User: The target is a glyoxalase from an Anaerolineae bacterium.

Target sequence: MFISGVHHIQLTAPPGCEPDARAFYIGLLGLDEIPKPRSLQDRGGVWFRTGNCDLHISPRENDTPPGTNWHVALRVKNAEALRRKLQEAGARIDPAPEIPGWKRFFGYDPFGNKLEFLEIA

Starting nanobody sequence: QVQLAETGGGLVQPGGARTLSCAASESLFFFAKMGWYRQAPGKPRELVAEIRYGGRTKYGDSLKGRFTISRDNAANTVNLQMNNLAPEDTALYYCNAIRYFRGGRDEYWGQGTQVTVSS

Structure prediction before any mutation:
């Protein structure tokens, strides 16, 4: 088997994104930041650990969010508690179509990246 | 219901200073890019300054050095310090907020506050 898993996911953000990314992904979501390789230290962006897969926030050339129809799904321990925390902080929360056995909702990071948060069993 | 409220406008003598303030609702302020724009009579609206949640700023080309934008994320406010004001700074000053989502953004505007620099 050539593919053994997903190593990381990259999302984009405007230049100078790092404080906003840390406030959201560390401050609200509770992720740990991980160091970038030395060869990439001069590039903008910030990297986070999400458990079995890393998440990279990388600079893009402008403020316009990507006009895509896909999103990243993050497994969470308690989706309802996270939903309430994000709602109380003022985040936009969108409902998701029901899937039996799944607790889930959609949100957005500061850069317009759509995130699914889901809890299964 | 009002989501952005500007204060601090009024009459100022040339060379004077003034601070504008914009209060935003907590839900609107969430990771919003905040900004100040102005519109003088007969002219298009132009960027004065903007500031991201994390503090990165951008200024209009002709305004750098005289105006300073700052934000207080705990108080949900953004301020514009204007120094060395001149008659050409006379304008209606608007606070705005931009929130990004996939494929777009929402823009919110205040009603504006007038700054008039007397000759």
């Amino acid at each position: 088997m050539f593919i053994s898993g997903v190593h990381h996911i990259q999302l984009t953000a405007p230049p100078g994104c790092e404080p906003d990314a840390r406030a959201f992904y560390i401050g609200l979501l509770g992720l740990d930041e991980i160091p970038k390789p030395r060869s990439l230290q001069d590039r903008g962006g910030v990297w986070f650990r999400t458990g079995n897969c890393d998440l990279h926030i990388s600079p893009r050339e402008n403020d316009t969010p990507p006009g895509t129809n896909w999103h990243v799904a993050l497994r969470v321990k308690n989706a309802e508690a996270l939903r309430r925390k994000l709602q109380e902080a003022g985040a936009r929360i969108d409902p998701a179509p029901e899937i039996p056995g799944w607790k889930r909702f959609f949100g957005y990071d500061p850069f317009g990246n759509k995130l699914e948060f889901l809890e299964i069993a | 219901q009002v989501q952005l409220a500007e204060t601090g406008g009024g009459l100022v003598q040339p060379g004077g200073a003034r601070t504008l303030s914009c209060a935003a609702s907590e839900s609107l302020f969430f990771f919003a890019k905040m900004g100040w724009y102005r519109q003088a009579p007969g002219k298009p609206r132009e960027l004065v300054a903007e500031i991201r949640y994390g503090g990165r700023t951008k200024y209009g080309d002709s305004l750098k050095g005289r105006f300073t934008i700052s934000r207080d994320n705990a108080a949900n406010t953004v301020n514009l310090q204007m120094n060395n004001l001149a008659p050409e700074d006379t304008a209606l000053y608007y606070c705005n907020a931009i929130r990004y989502f996939r494929g777009g953004r929402d823009e919110y505007w205040g009603q504006g506050t007038q700054v008039t620099v007397s000759s």

Reply: All structures and binding outcomes here are computed predictions, not measurements.

User: Numbering the nanobody sequentially, do phenylalanine 29 to isoleucine and arginine 105 to tyrosine leave binding intact?

Reply: Yes, and predicted binding improves greatly. Neither old residue has a steady contact. The pose shifts, and Ile29 in CDR1 takes over from the binder's Phe31 on a hydrophobic target patch of Ala23, Phe24 and Pro110. In CDR3, Tyr105 rests on the target's Pro65 and hydrogen-bonds to its Asp63 backbone. Either mutation could contribute, and this mutant becomes the reference.

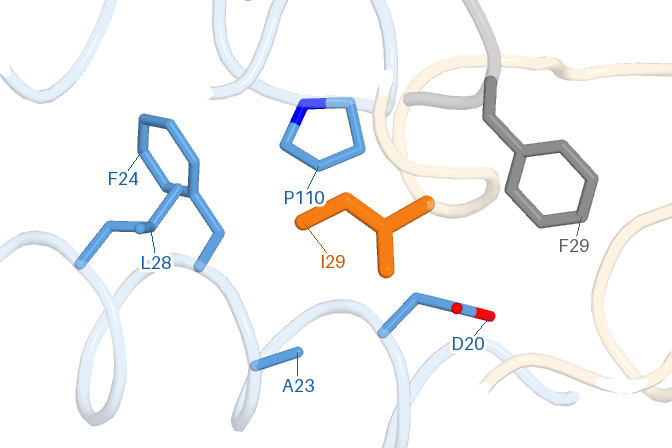
Phenylalanine 29 to isoleucine near target Ala23, Phe24 and Pro110, with the old side chain gray, the new one orange and the target blue. Throughout, dashed lines are the polar contacts of just the one model drawn; a bond that most other predictions lack is treated as absent in the text.

User: Does glycine 54 to leucine improve recognition of the target?

Reply: No, predicted recognition worsens sharply, with no reliable pose. Gly54 in CDR2 only grazes the target's Pro15 and Gly16. There may be no room for a side chain, or the loop may need glycine's flexibility.

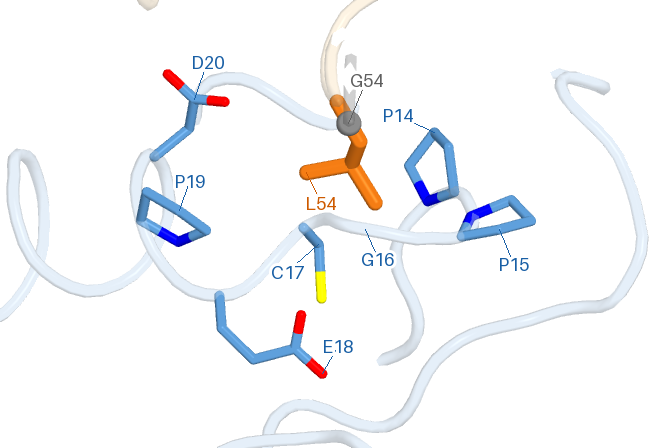
Glycine 54 to leucine near target Pro15 and Gly16.

User: Is the mutant with tyrosine 100 to serine and tyrosine 105 to glutamate a worse binder than the reference?

Reply: Yes, it is predicted to be much worse. Both CDR3 tyrosines lie against the target's Pro65 and hydrogen-bond to its Asp63 backbone, and Tyr100 also reaches target Pro14, Phe111 and Gly112. Neither replacement keeps a steady contact, probably because neither offers a broad ring to cover this surface.

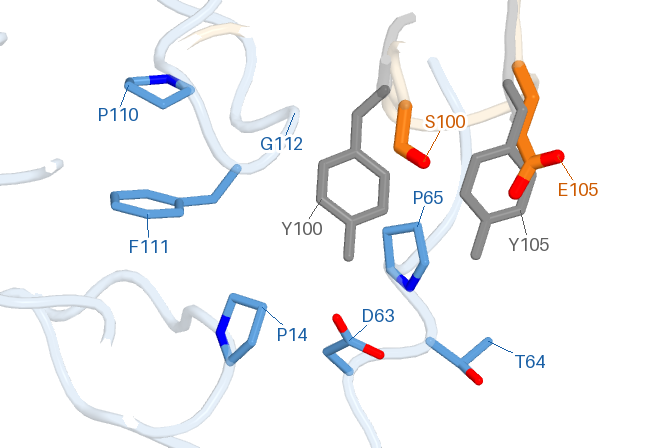
Tyrosine 100 to serine and tyrosine 105 to glutamate near target Asp63 and Pro65.

User: Which way does binding move with serine 27 to aspartate and tyrosine 53 to alanine?

Reply: Steeply downward in the prediction, and no dependable pose emerges. Ser27 in CDR1 makes a backbone-to-backbone hydrogen bond with the target's Ala89. Tyr53 in CDR2 nestles among target Pro14, Asp20, Pro110 and Phe111, hydrogen-bonding to the Pro110 backbone. Alanine would leave that site largely empty, though the aspartate may also hurt.

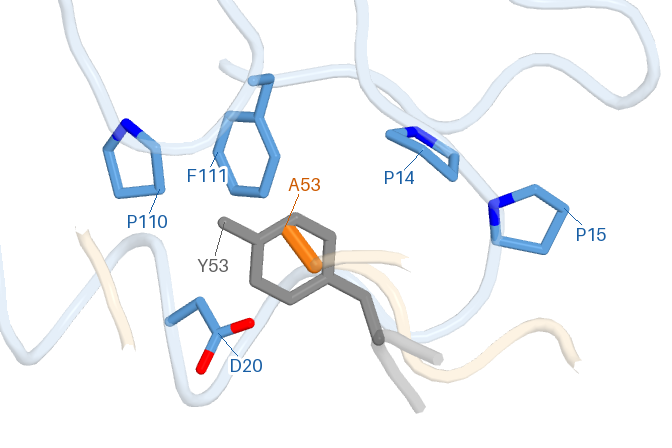
Tyrosine 53 to alanine near target Pro14, Asp20, Pro110 and Phe111.

User: Does binding survive arginine 56 to lysine and phenylalanine 101 to arginine?

Reply: No, predicted binding is badly impaired and the pose is uncertain. Arg56 in CDR2 forms a salt bridge with the target's Asp63, while Phe101 in CDR3 leans on target Arg92 and Tyr108. Lysine keeps the charge with less reach, and Arg101 might repel Arg92, but the two effects cannot be separated.

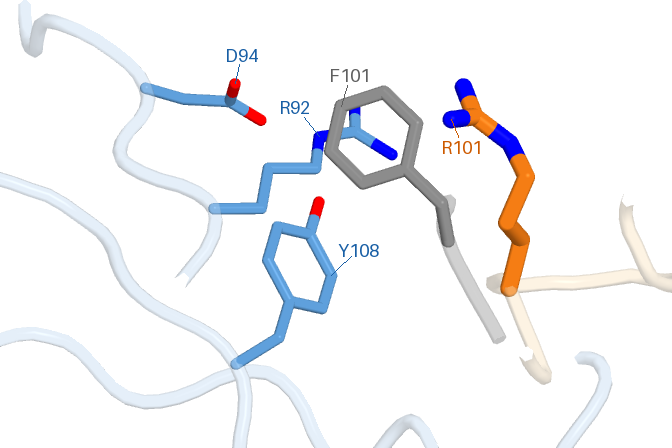
Phenylalanine 101 to arginine near target Arg92, Asp94 and Tyr108.

User: Do glycine 104 to glutamate and tyrosine 105 to arginine improve recognition?

Reply: No, computed recognition falls a long way, without a credible pose. Gly104 just brushes the target's Pro65, so glutamate may crowd it or strain CDR3. Restoring arginine at 105 also removes the tyrosine that touches Pro65 and the Asp63 backbone.

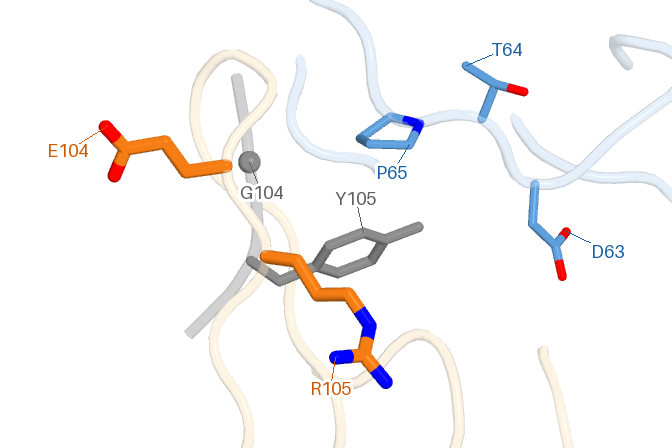
Glycine 104 to glutamate and tyrosine 105 to arginine near target Asp63 and Pro65.

User: Is the arginine 99 to glutamine mutant worse than the reference?

Reply: No, it is predicted to be better, and it becomes the reference. Arg99 in CDR3 hydrogen-bonds to the target's Gly90 backbone and lies against its Arg92, putting two positive charges together. Glutamine keeps both contacts without the charge, so relief of repulsion is the likely gain. The binder's Phe101 also picks up target Asp94, while Tyr100 loses some packing.

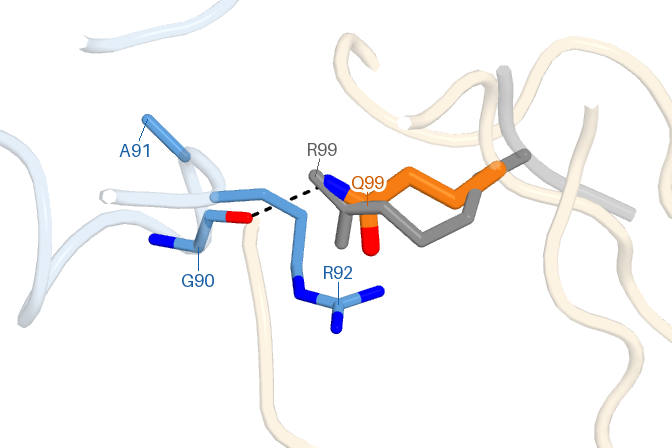
Arginine 99 to glutamine near target Gly90 and Arg92.

User: Where does binding go with phenylalanine 30 to arginine and arginine 102 to phenylalanine?

Reply: Far downward in the model, which finds no convincing pose. Phe30 in CDR1 fills a nonpolar site lined by the target's Phe24, Leu28, Ala89, Gly90, Ala91 and Pro110, a poor home for a charge. Arg102 in CDR3 forms a salt bridge with target Asp94, which phenylalanine cannot do. Either loss could matter.

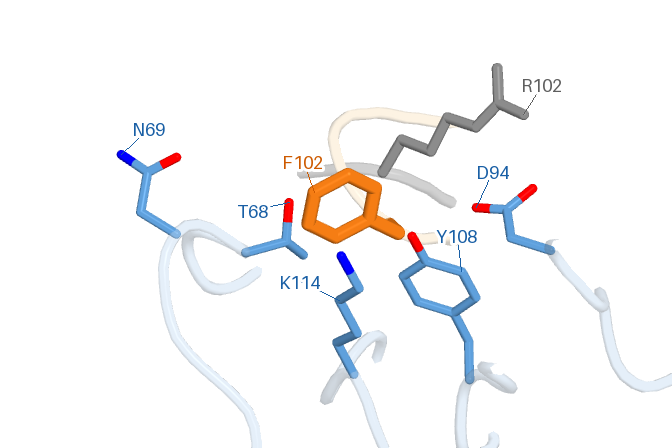
Arginine 102 to phenylalanine near target Asp94, Tyr108 and Lys114.

User: Does tyrosine 53 to arginine leave binding intact?

Reply: No, it weakens predicted binding. Arginine keeps the packing on the target's Pro110 and Phe111 and the hydrogen bond to the Pro110 backbone. It even forms a salt bridge with target Asp20, but loses Pro14. The charge pair apparently does not repay the loss of a ring fitted between prolines.

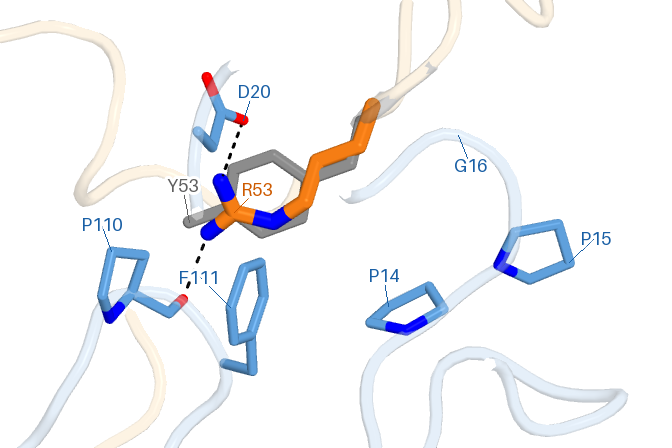
Tyrosine 53 to arginine near target Pro14, Asp20, Pro110 and Phe111.

User: Do phenylalanine 30 to arginine and glycine 54 to valine give better recognition?

Reply: No, predicted recognition is much poorer, and the pose is unresolved. Arginine again replaces the ring in the target's Phe24 and Leu28 site, while valine adds bulk beside its Pro15 and Gly16. Leucine at 54 is very damaging alone, so Arg30 need not be the sole cause.

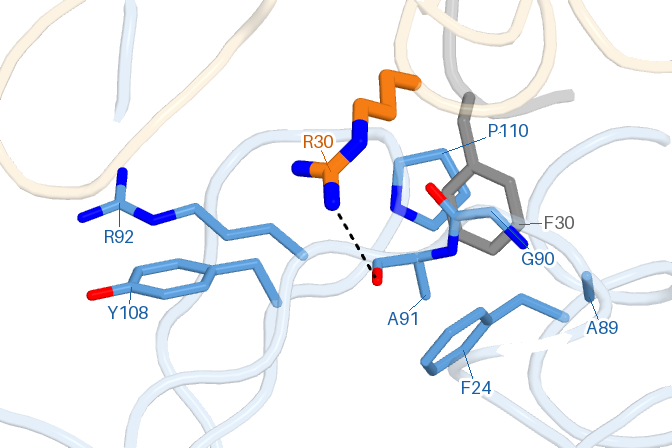
Phenylalanine 30 to arginine near target Phe24, Ala89 and Pro110.

User: Is the mutant with tyrosine 53 to asparagine and glycine 103 to arginine worse than the reference?

Reply: Yes, far worse by prediction, with no trustworthy pose. Asparagine is probably too short to span the target's Pro14, Pro110 and Phe111 as tyrosine does. Gly103 in CDR3 skims target Pro65, Pro66 and Thr68, where arginine may not fit.

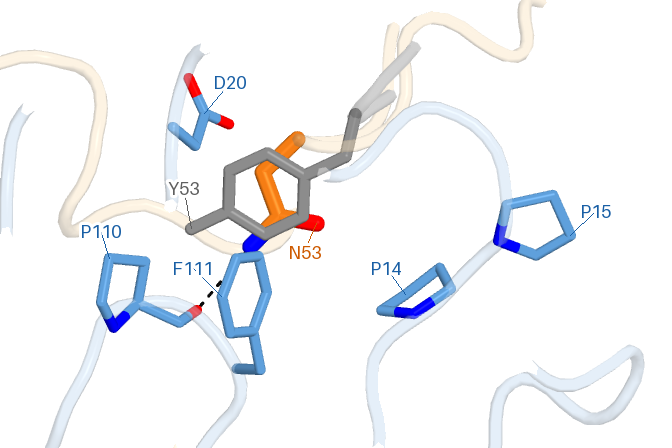
Tyrosine 53 to asparagine near target Pro14, Pro110 and Phe111.

User: Which direction does binding take with glutamate 26 to lysine and phenylalanine 101 to tyrosine?

Reply: Upward, according to the prediction, making this the reference. Tyr101 keeps the ring against the target's Arg92, Asp94 and Tyr108, and adds a hydrogen bond to Asp94. Lys26 in CDR1 touches target Ala89 and Gly90 just as glutamate does, and the binder's own Tyr108 loses a hydrogen bond to Arg92. The bond to Asp94 is a plausible cause, but the charge reversal may contribute.

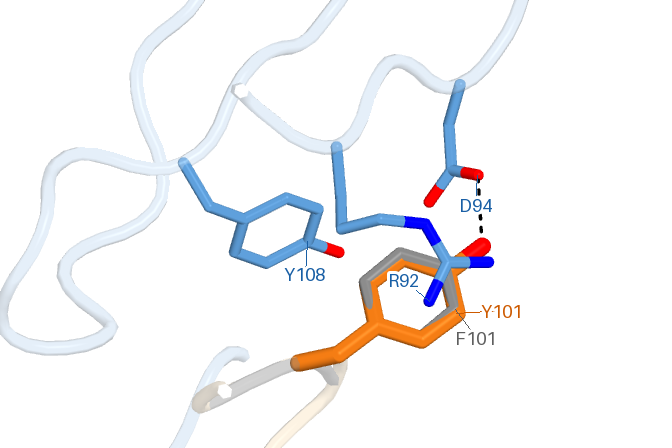
Phenylalanine 101 to tyrosine near target Arg92, Asp94 and Tyr108.

User: Does binding hold with isoleucine 29 to valine and tyrosine 100 to phenylalanine?

Reply: No, predicted binding suffers heavily, and no clear pose remains. Valine has one carbon fewer to fill Ile29's place against the target's Asp20, Ala23, Phe24 and Pro110. Phenylalanine lacks the hydroxyl that lets Tyr100 bond to the target's Asp63 backbone. One or both of these small details seem to matter greatly.

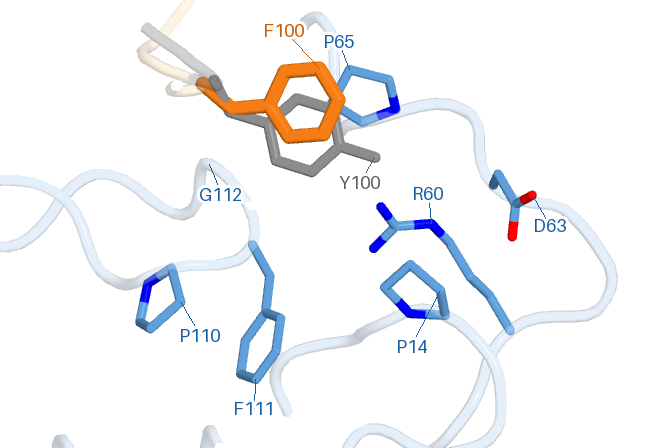
Tyrosine 100 to phenylalanine near target Asp63, Pro65 and Phe111.

User: Do isoleucine 29 to phenylalanine and tyrosine 101 to phenylalanine improve recognition?

Reply: No, modelled recognition drops markedly. Phe29 makes no steady contact, the pose shifts, and the binder's Phe31 returns to the target's Phe24 and Pro110. The binder's Ser27 loses its bond to target Ala89, and Phe101 loses target Asp94. Since earlier references tolerate Phe101, position 29 is the likelier cause, though it is not tested alone.

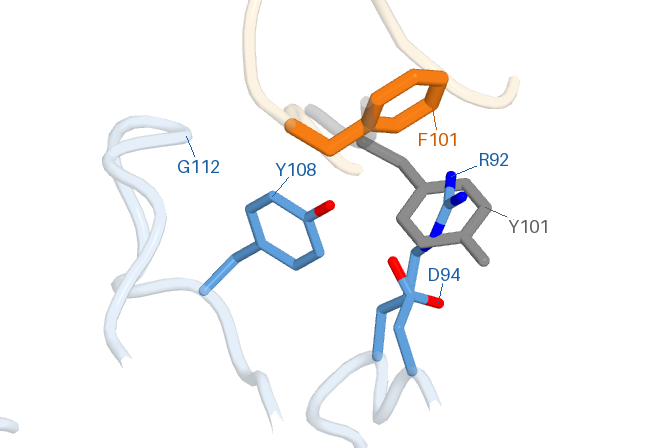
Tyrosine 101 to phenylalanine near target Arg92, Asp94 and Tyr108.

User: Is the mutant with isoleucine 29 to histidine and tyrosine 53 to phenylalanine worse than the reference?

Reply: Yes, it is predicted to be considerably worse and lacks a believable pose. Histidine brings a polar ring to the largely hydrophobic patch at the target's Ala23 and Phe24. Phe53 keeps a ring but has no hydroxyl for the target's Pro110 backbone. Either could be responsible.

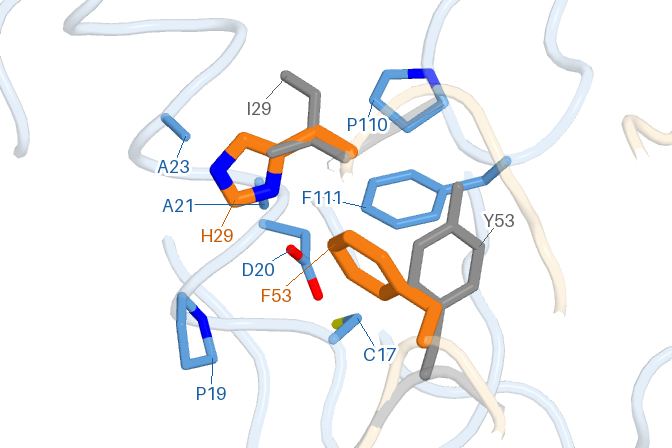
Isoleucine 29 to histidine and tyrosine 53 to phenylalanine near target Asp20, Ala23 and Pro110.

User: How does binding move with arginine 52 to histidine and glycine 103 to glutamate?

Reply: Strongly downward in the prediction. Arg52 in CDR2 forms a salt bridge with the target's Asp63, where histidine manages only a hydrogen bond. Glu103 touches target Gly67, replacing glycine's light contacts nearby. The binder's Tyr100 loses its hold on target Asp63 and Phe111, suggesting that CDR3 is disturbed too.

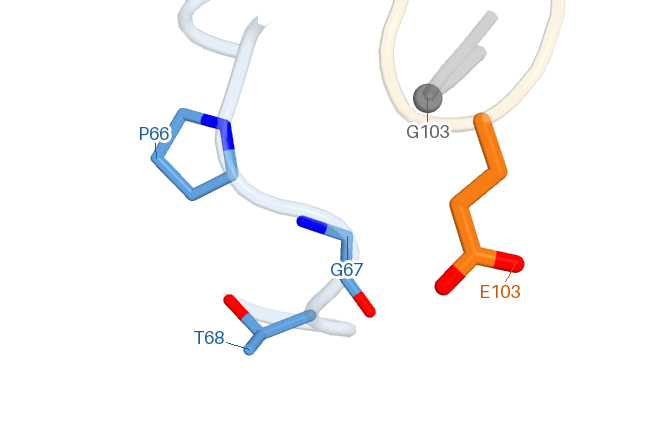
Glycine 103 to glutamate near target Pro66, Gly67 and Thr68.

User: Which design is best overall, and what does this target want?

Reply: The best carries Lys26, Ile29, Gln99, Tyr101 and Tyr105. It has a confidently modelled interface and is predicted to bind far better than the start.

Final sequence: QVQLAETGGGLVQPGGARTLSCAASKSLIFFAKMGWYRQAPGKPRELVAEIRYGGRTKYGDSLKGRFTISRDNAANTVNLQMNNLAPEDTALYYCNAIQYYRGGYDEYWGQGTQVTVSS

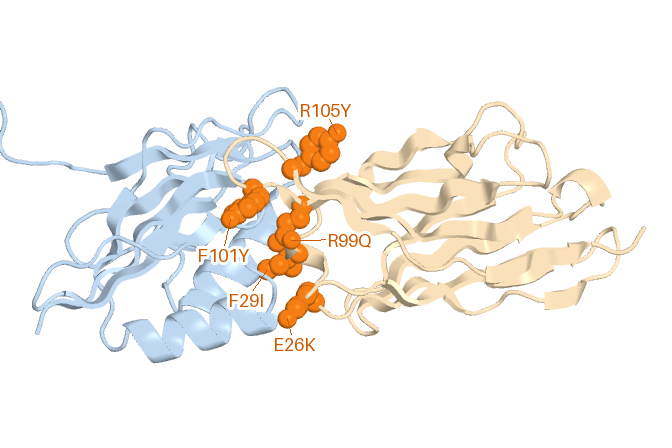
The final complex, with the target pale blue, the binder pale orange and side chains that differ from the start as orange spheres.

The predictions favor hydrophobic Ile29 and Phe30 on the target surface around Phe24 and Pro110. They favor tyrosines at binder positions 53, 100 and 101, each combining ring packing with a hydrogen bond, to the target's Pro110 backbone, Asp63 backbone and Asp94 respectively. Tyr105 is also retained, though it shows no steady contact in the final model.

Among charges, the favored design pairs the binder's Arg52 and Arg56 with target Asp63, Arg102 with Asp94, framework Arg71 with Asp20, and Asp106 with Arg92. Position 99, also beside the target's Arg92, does better with neutral glutamine.

The predictions argue against bulk at the binder's Gly54 and against trading the Tyr53 ring for a charge. With less certainty, because the evidence comes from paired mutations, they also disfavor replacing Ile29, charging position 30, removing the tyrosine hydroxyls, and adding large charged side chains at Gly103 or Gly104.